Reading the interface between a minibinder and a winged helix regulator

The starting design is a 69-residue minibinder that lays three helices against a largely helical surface of its target, a winged helix-turn-helix transcriptional regulator from Streptomyces.

Target sequence: MGDKWSLPVLSSIDPDGARFAELRRNVDGISGRMLTATLRNLEQDGLVTRVVRPTAPPQVDYRLTSNGRALLSAIDCLAVRYADHYEGSPAVEPAIEPGVESEPDPTGP

Starting binder sequence: SDIVDRFARLLETVDEDEVDELARAFAEEVAERLGIKSEALKRLITRILKDFFRDVVEERARRRRRRRR

Structure prediction before any mutation:
């Protein structure tokens, strides 16, 4: 399934929830159709839940479930850690260089 | 988002043949660090990372093809 939007959408849902229009604005490049499909898939996967608030008019919030929060937290933590190591020399010790001049990544040509 | 950009940079030079293995290894480390014991959640993490990593590498390949033209 082309779920390239799953991570960006998850990362845009505040722990207290988000409205559809907020998610559409905050997830760059996503269309309303793709956001709808992504949210349905995340609901089916148990990562997001839809909450209808009994206001006038009714409001729909999307919130992370416990599994959604765990997933996002773990991914975020490791992404930050690997990005910090990546910008330095992870083979020997973290880079503390002012600029990201040498990368342990292969340089592509 | 910062997470998306960080992964794009992390994966810039990763061999396309290694993408699935890297996503699985990353998912395993995620599960270990947080003590995740649910097999369903572990499989979900792996699927989400694989799909996201593949998209990043596919976009990289598209950029490189446009440059060669």
């Amino acid at each position: 399934m082309g779920d390239k939007w799953s991570l960006p959408v998850l990362s845009s849902i505040d722990p207290d929830g988000a409205r559809f229009a907020e998610l559409r604005r905050n997830v760059d490049g996503i269309s309303g159709r793709m956001l709808t499909a992504t949210l349905r898939n995340l609901e089916q996967d148990g990562l997001v839940t839809r909450v209808v608030r009994p206001t006038a008019p009714p409001q729909v919030d999307y919130r992370l479930t416990s599994n959604g929060r765990a997933l996002l937290s773990a991914i975020d933590c490791l992404a930050v850690r690997y990005a910090d190591h990546y910008e330095g020399s992870p083979a020997v010790e973290p880079a503390i260089e002012p600029g990201v001049e040498s990368e342990p990544d292969p340089t592509g040509p | 988002s910062d997470i998306v950009d960080r992964f794009a940079r992390l994966l810039e030079t990763v061999d396309e043949d290694e993408v699935d293995e890297l996503a699985r290894a990353f998912a395993e480390e995620v599960a270990e660090r947080l003590g995740i014991k649910s097999e369903a959640l572990k499989r979900l993490i792996t699927r989400i990372l694989k799909d996201f990593f593949r998209d990043v590498v596919e976009e990289r390949a598209r950029r490189r093809r446009r440059r060669r033209r």

The binder's first helix touches the target's L7 and P8 and the stretch from I75 to Y82. Its second runs along the target from A70 to Y82, and its third reaches target residues including D3, K4, S6, D45 and L71. All structures and outcomes here are computed predictions, and real binding may differ. Each variant is built on and compared with the baseline, the best design so far. Mutations are always in the binder.

What happens with L10->D, in the first helix, where the leucine rests against the target's Y82? The mutation is predicted to weaken binding, and the model cannot place the variant with confidence. Aspartate is short and charged, and probably covers the tyrosine ring poorly. The baseline is kept.

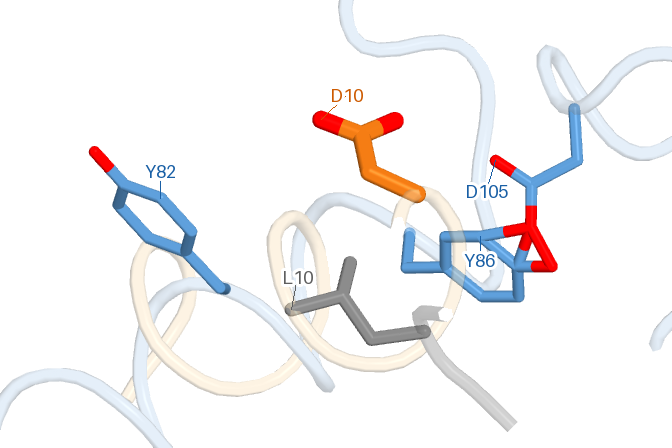
L10->D is overlaid on the baseline pose near the target's Y82, Y86 and D105, with the old side chain gray, the new one orange and target residues blue. Each close-up shows one of several predicted models, with close polar atoms joined by dashes; only those that persist from model to model count as bonds in the text.

Does the opposite charge, L10->K, suit that same spot against the target's Y82? Predicted affinity is lower here too, again without a reliable pose. Since both charges fare badly, the likely problem is putting a charged group where a hydrophobic one packs.

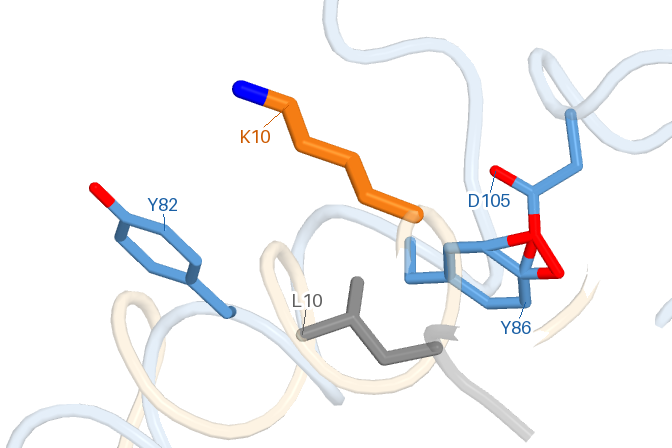
L10->K is overlaid on the baseline pose near the target's Y82, Y86 and D105.

What about R47->F with D51->K in the third helix? R47 only grazes the target's D45, while D51 touches the target's D3, acid against acid. The pair is predicted to weaken binding and leaves the pose uncertain. Lysine might be expected to relieve the repulsion, but any benefit could be masked by the loss of the arginine, and the two effects cannot be separated.

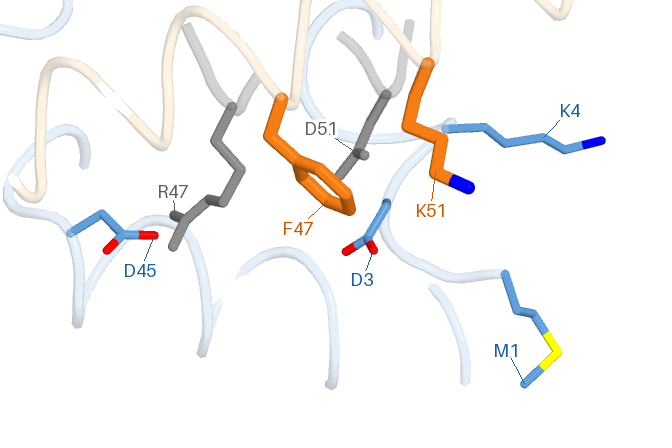
R47->F and D51->K are shown with the target's M1, D3, K4 and D45.

How does I3->L fare, where the first helix's isoleucine sits against the target's L7 and D76? Predicted affinity is about the same. Leucine keeps those contacts and also reaches the target's S11 and I75, so a similar hydrophobic side chain seems to serve equally well. Touching more residues brings no clear gain, and the baseline keeps I3.

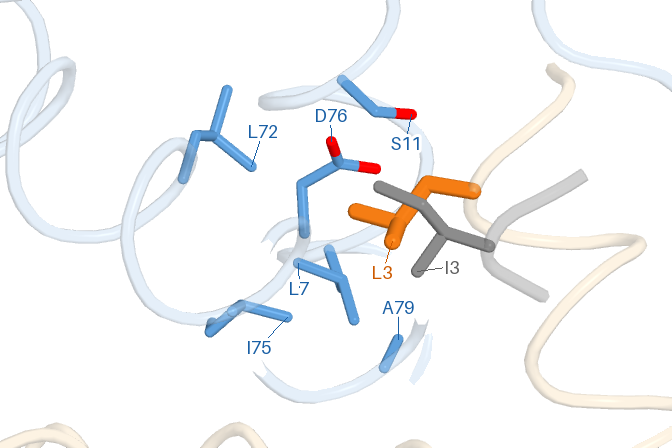
I3->L is shown with the target's L7, S11, L72, I75, D76 and A79.

What follows from combining L34->F with I48->H? L34, in the second helix, lies on the target's A70 and A74, and I48, in the third, lies on the target's S6. Predicted affinity is lower, with no dependable placement of the binder. The phenyl ring may crowd the helix surface, or the more polar histidine may pack poorly; either or both could be responsible.

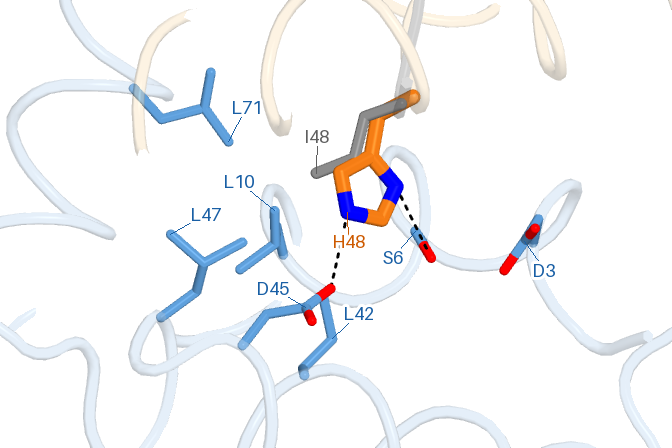
I48->H is shown with the target's D3, S6, L10, L42, D45, L47 and L71.

Can I3->N stand in for the isoleucine that meets the target's L7 and D76? This mutation is predicted to weaken binding, and the pose becomes unreliable. Asparagine is near leucine in size but ends in a polar amide. Since leucine is tolerated, the position appears to need hydrophobic character more than one exact shape.

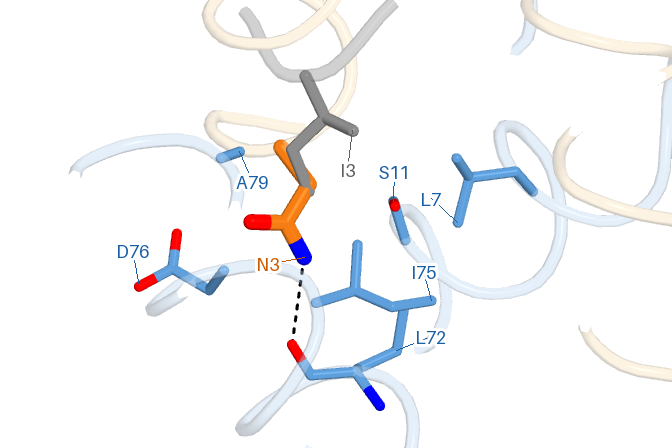
I3->N is shown with the target's L7, S11, L72, I75, D76 and A79.

What if two side chains grow, through V30->M and I48->W? V30, in the second helix, nestles among the target's A74, I75 and L78, and I48 touches the target's S6. The variant has lower predicted affinity and no settled binding mode. Both replacements are largely hydrophobic, so crowding is a plausible cause, though it cannot be assigned to one site.

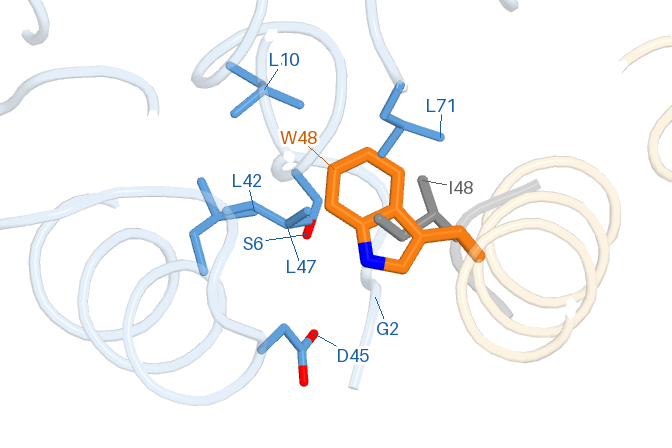
I48->W is shown with the target's G2, S6, L10, L42, D45, L47 and L71.

How does V4->Q with R47->I compare? V4, in the first helix, leans on the target's P8, and R47 brushes the target's D45. Together the mutations are predicted to weaken binding, and the model is unsure where the binder sits. Glutamine may be a poor partner for the nonpolar proline ring. Like the earlier R47 variant, this one also removes a positive charge near acidic target residues, a possible shared cause.

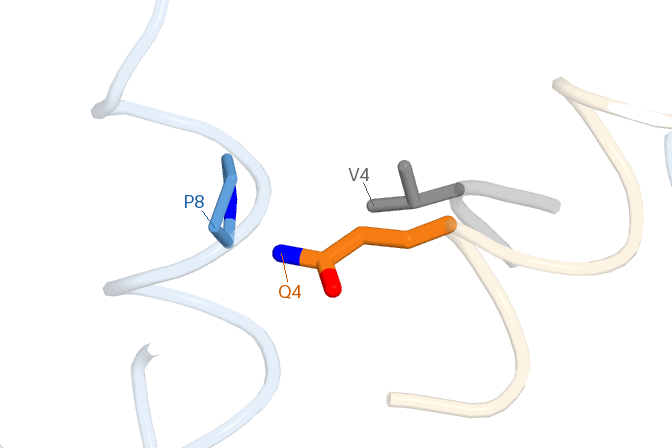
V4->Q is shown with the target's P8.

What do S1->L and L34->N do together? The terminal S1 only skims the target's S11, whereas L34 packs against the target's A70 and A74. Predicted affinity hardly changes. L1 finds no lasting contact, N34 just grazes the target's A74, and the binder's R47 now packs against the target's D3. The L34 contacts may be dispensable, or their loss may be offset elsewhere. Neither mutation is carried forward.

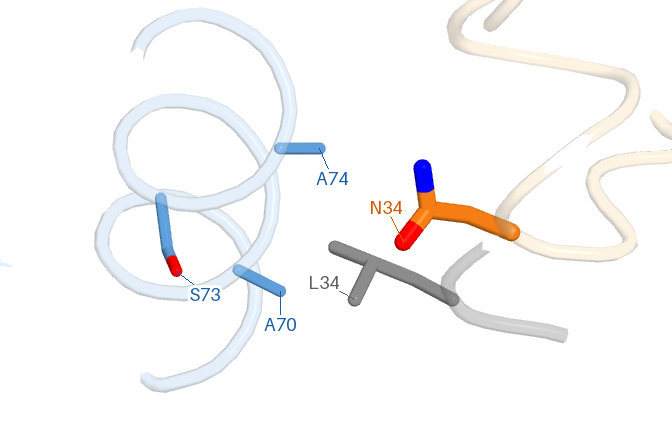
L34->N is shown with the target's A70, S73 and A74.

What is the effect of F52->L, where the third helix's phenylalanine lies against the target's L7? Predicted affinity is lower, and no trustworthy pose emerges. Leucine is still hydrophobic, so the loss probably comes from giving up the reach and broad face of the ring.

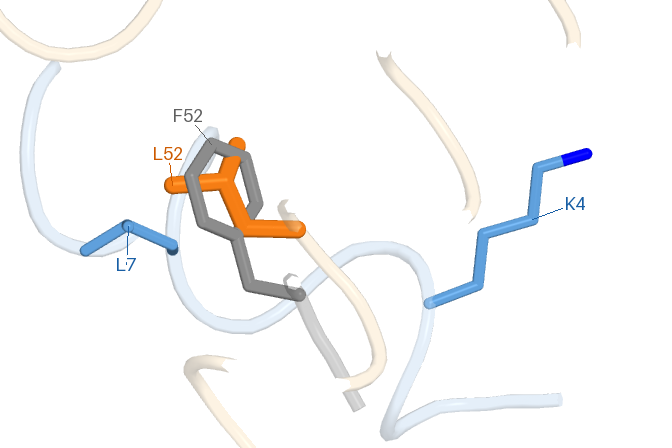
F52->L is shown with the target's K4 and L7.

What happens when I3->L is paired with F26->Y? I3 contacts the target's L7 and D76, and F26, in the second helix, sits against the target's L78 and Y82. The pair is predicted to weaken binding, and the placement is uncertain. Because I3->L alone makes little difference, suspicion falls on the tyrosine, whose hydroxyl may lack room or a hydrogen-bond partner.

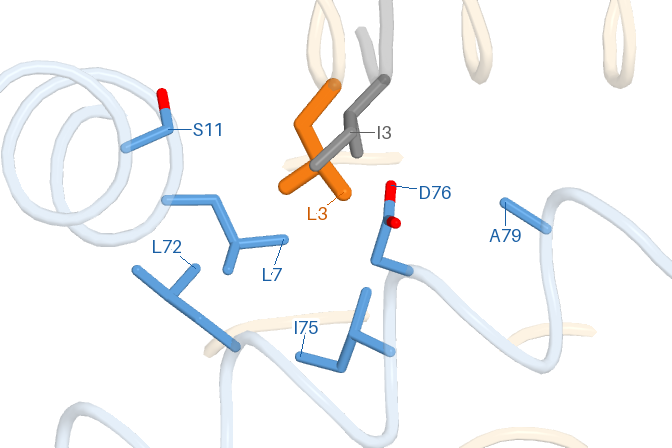
I3->L is shown with the target's L7, S11, L72, I75, D76 and A79.

How does the binder respond to E29->G with A61->D? E29, in the second helix, rests on the target's L78, while A61, far along the third, has no persistent target contact. This variant is predicted to strengthen binding greatly and becomes the baseline, with both mutations carried forward. G29 only brushes the target's L78, and D61 makes no steady contact. Elsewhere, the binder's L10 and F26 gain the target's A79 and the binder's L22 gains the target's Y82, while the binder's R33 leaves the target's L78.

Removing a charged side chain from beside a leucine may let the neighboring hydrophobic residues settle more closely. Glycine usually destabilizes helices, however, and with neither mutation tested alone, the credit belongs to the pair.

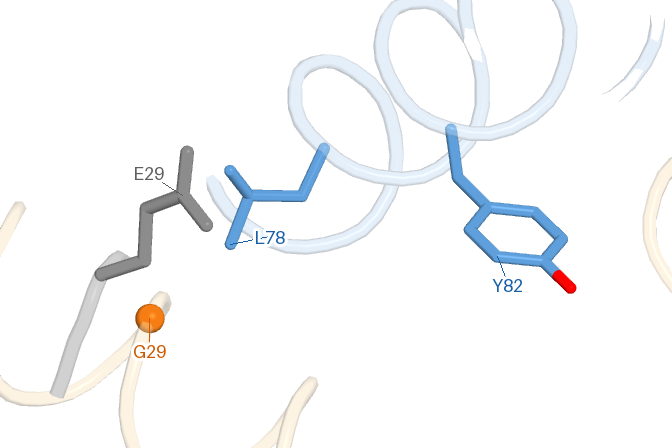
E29->G is shown with the target's L78 and Y82.

What does D55->A do, given that this third-helix aspartate touches the target's K4 and forms a salt bridge with it in the new baseline? Predicted affinity is essentially unchanged. Alanine still touches the lysine but cannot pair with its charge. The bridge seems to add little, as is common where water competes for charged groups. The baseline keeps D55.

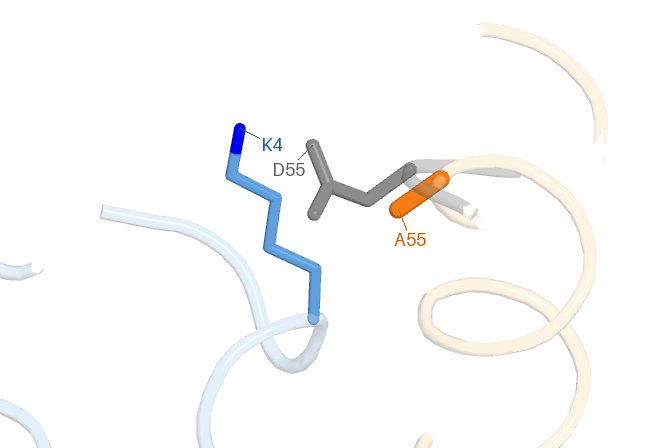
D55->A is shown with the target's K4.

What about L10->I, now that the leucine touches the target's A79, Y82 and A83? The mutation is predicted to strengthen binding, and it joins the baseline. Isoleucine keeps the target's A79 and Y82 but no longer reaches A83, so the contacts alone do not explain the gain. It preserves the hydrophobic character that aspartate and lysine lack, and its branching near the backbone may fit better.

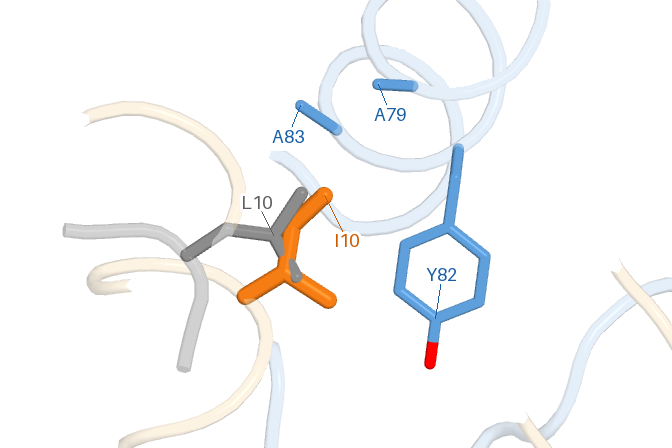
L10->I is shown with the target's A79, Y82 and A83.

How do F26->W and V30->F fare together? F26 lies against the target's L78, A79 and Y82, and V30 against the target's A74, I75 and L78. Predicted affinity is far lower, and the model finds no convincing pose. Larger side chains probably push these closely fitted helices apart. That agrees with the earlier variants carrying Y26 or M30, although each also has a second mutation.

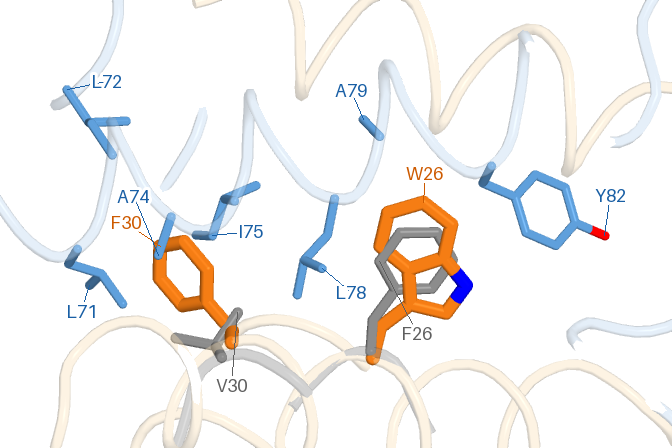
F26->W and V30->F are overlaid on the baseline pose near the target's L71, L72, A74, I75, L78, A79 and Y82.

What comes of L44->F with L49->P in the third helix? L44 sits against the target's D45, and L49 lightly touches the target's L7 and I75. The combination is predicted to weaken binding severely, leaving the pose in doubt. Proline lacks the backbone hydrogen a helix needs and may distort this one, but the bulkier F44 could also contribute.

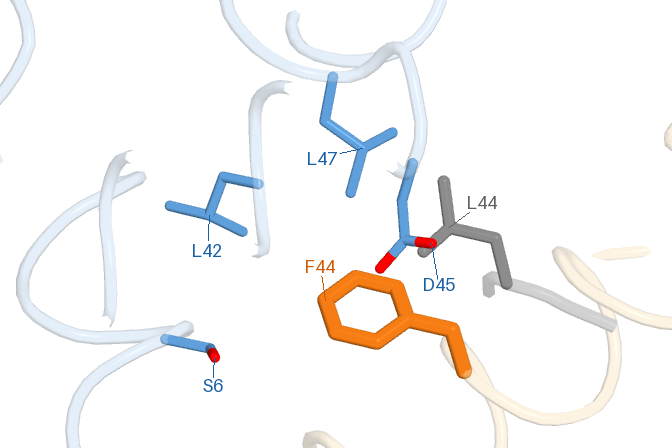
L44->F is shown with the target's S6, L42, D45 and L47.

Since L44 and I48 touch polar target residues, D45 and S6 respectively, what do L44->Q and I48->N bring? Predicted affinity drops sharply, and the binder cannot be placed reliably. A polar neighbor does not necessarily call for a polar partner. These aliphatic side chains may provide a close fit or support the binder's own fold in ways the amides do not.

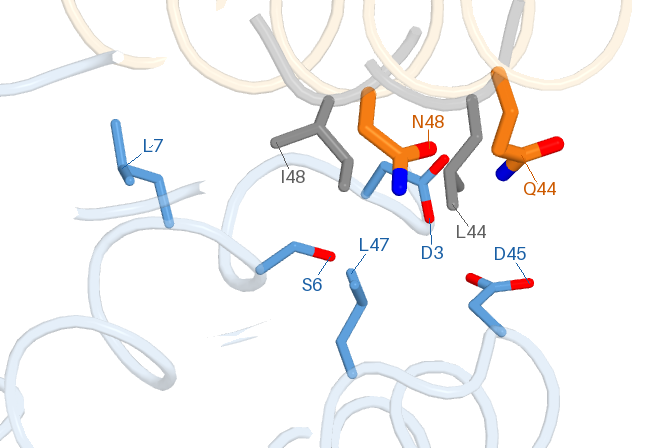
L44->Q and I48->N are overlaid on the baseline pose near the target's D3, S6, L7, D45 and L47.

What does I45->L do, where the third helix's isoleucine meets the target's L71? It is predicted to weaken binding greatly. Leucine still touches the target's L71 and adds I75, so lost contacts do not account for the result. The position may depend on isoleucine's particular branching, even though the same swap is tolerated at binder position 3.

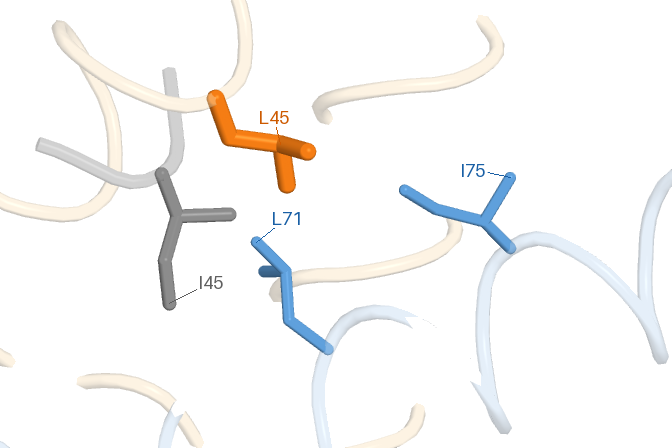
I45->L is shown with the target's L71 and I75.

And what of E58->L, at a third-helix glutamate with no steady target contact? Predicted affinity stays about level. Leucine makes no lasting contact either, so its hydrophobic surface apparently has nothing to work on. The baseline keeps E58.

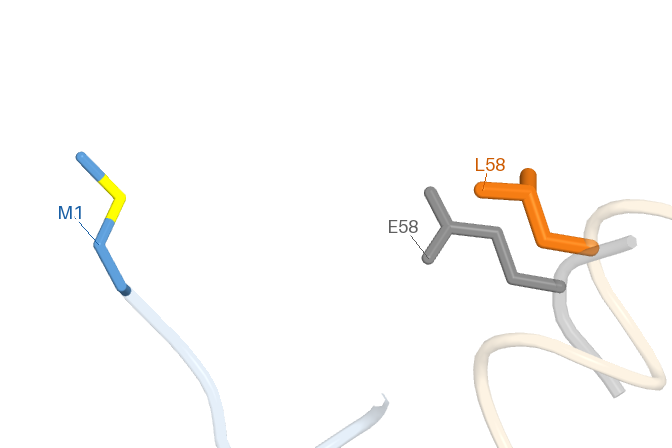
E58->L is shown with the target's M1.

The best design overall carries L10->I, E29->G and A61->D. Its predicted affinity is far higher than that of the starting design, and its interface is modelled with confidence.

Final binder sequence: SDIVDRFARILETVDEDEVDELARAFAEGVAERLGIKSEALKRLITRILKDFFRDVVEERDRRRRRRRR

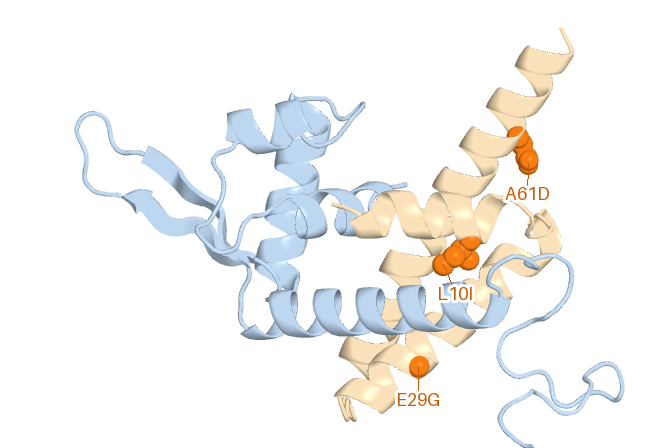
The whole final complex is shown with the target pale blue, the binder pale orange and the side chains that differ from the start as orange spheres.

The predictions favor a closely fitted hydrophobic face against the target's helix from A70 to Y82 and its patch at L7 and P8. Single mutations give the clearest guidance: isoleucine at binder position 10 against the target's A79 and Y82, isoleucine at 45 against the target's L71, phenylalanine at 52 against the target's L7 and P8, and isoleucine or leucine at 3 beside the target's L7. Paired mutations suggest, less firmly, keeping the binder's V4, F26, V30, L44 and I48, along with R47, which forms a salt bridge with the target's D3 in the final model. G29 and D61 are favored as a pair. The binder's F7 and L22 also pack against the target, and its R6 pairs with the target's D76, but these are untested.

Binder positions 55 and 58 appear more forgiving, as may 1 and 34. The predictions argue against charge at binder position 10, a polar amide at 3, extra bulk at 26 and 30, polar replacements at 44 and 48, and proline within the third helix. Shape deserves as much attention as chemistry, since exchanging leucine and isoleucine raises predicted affinity at one position, leaves it level at another and lowers it sharply at a third.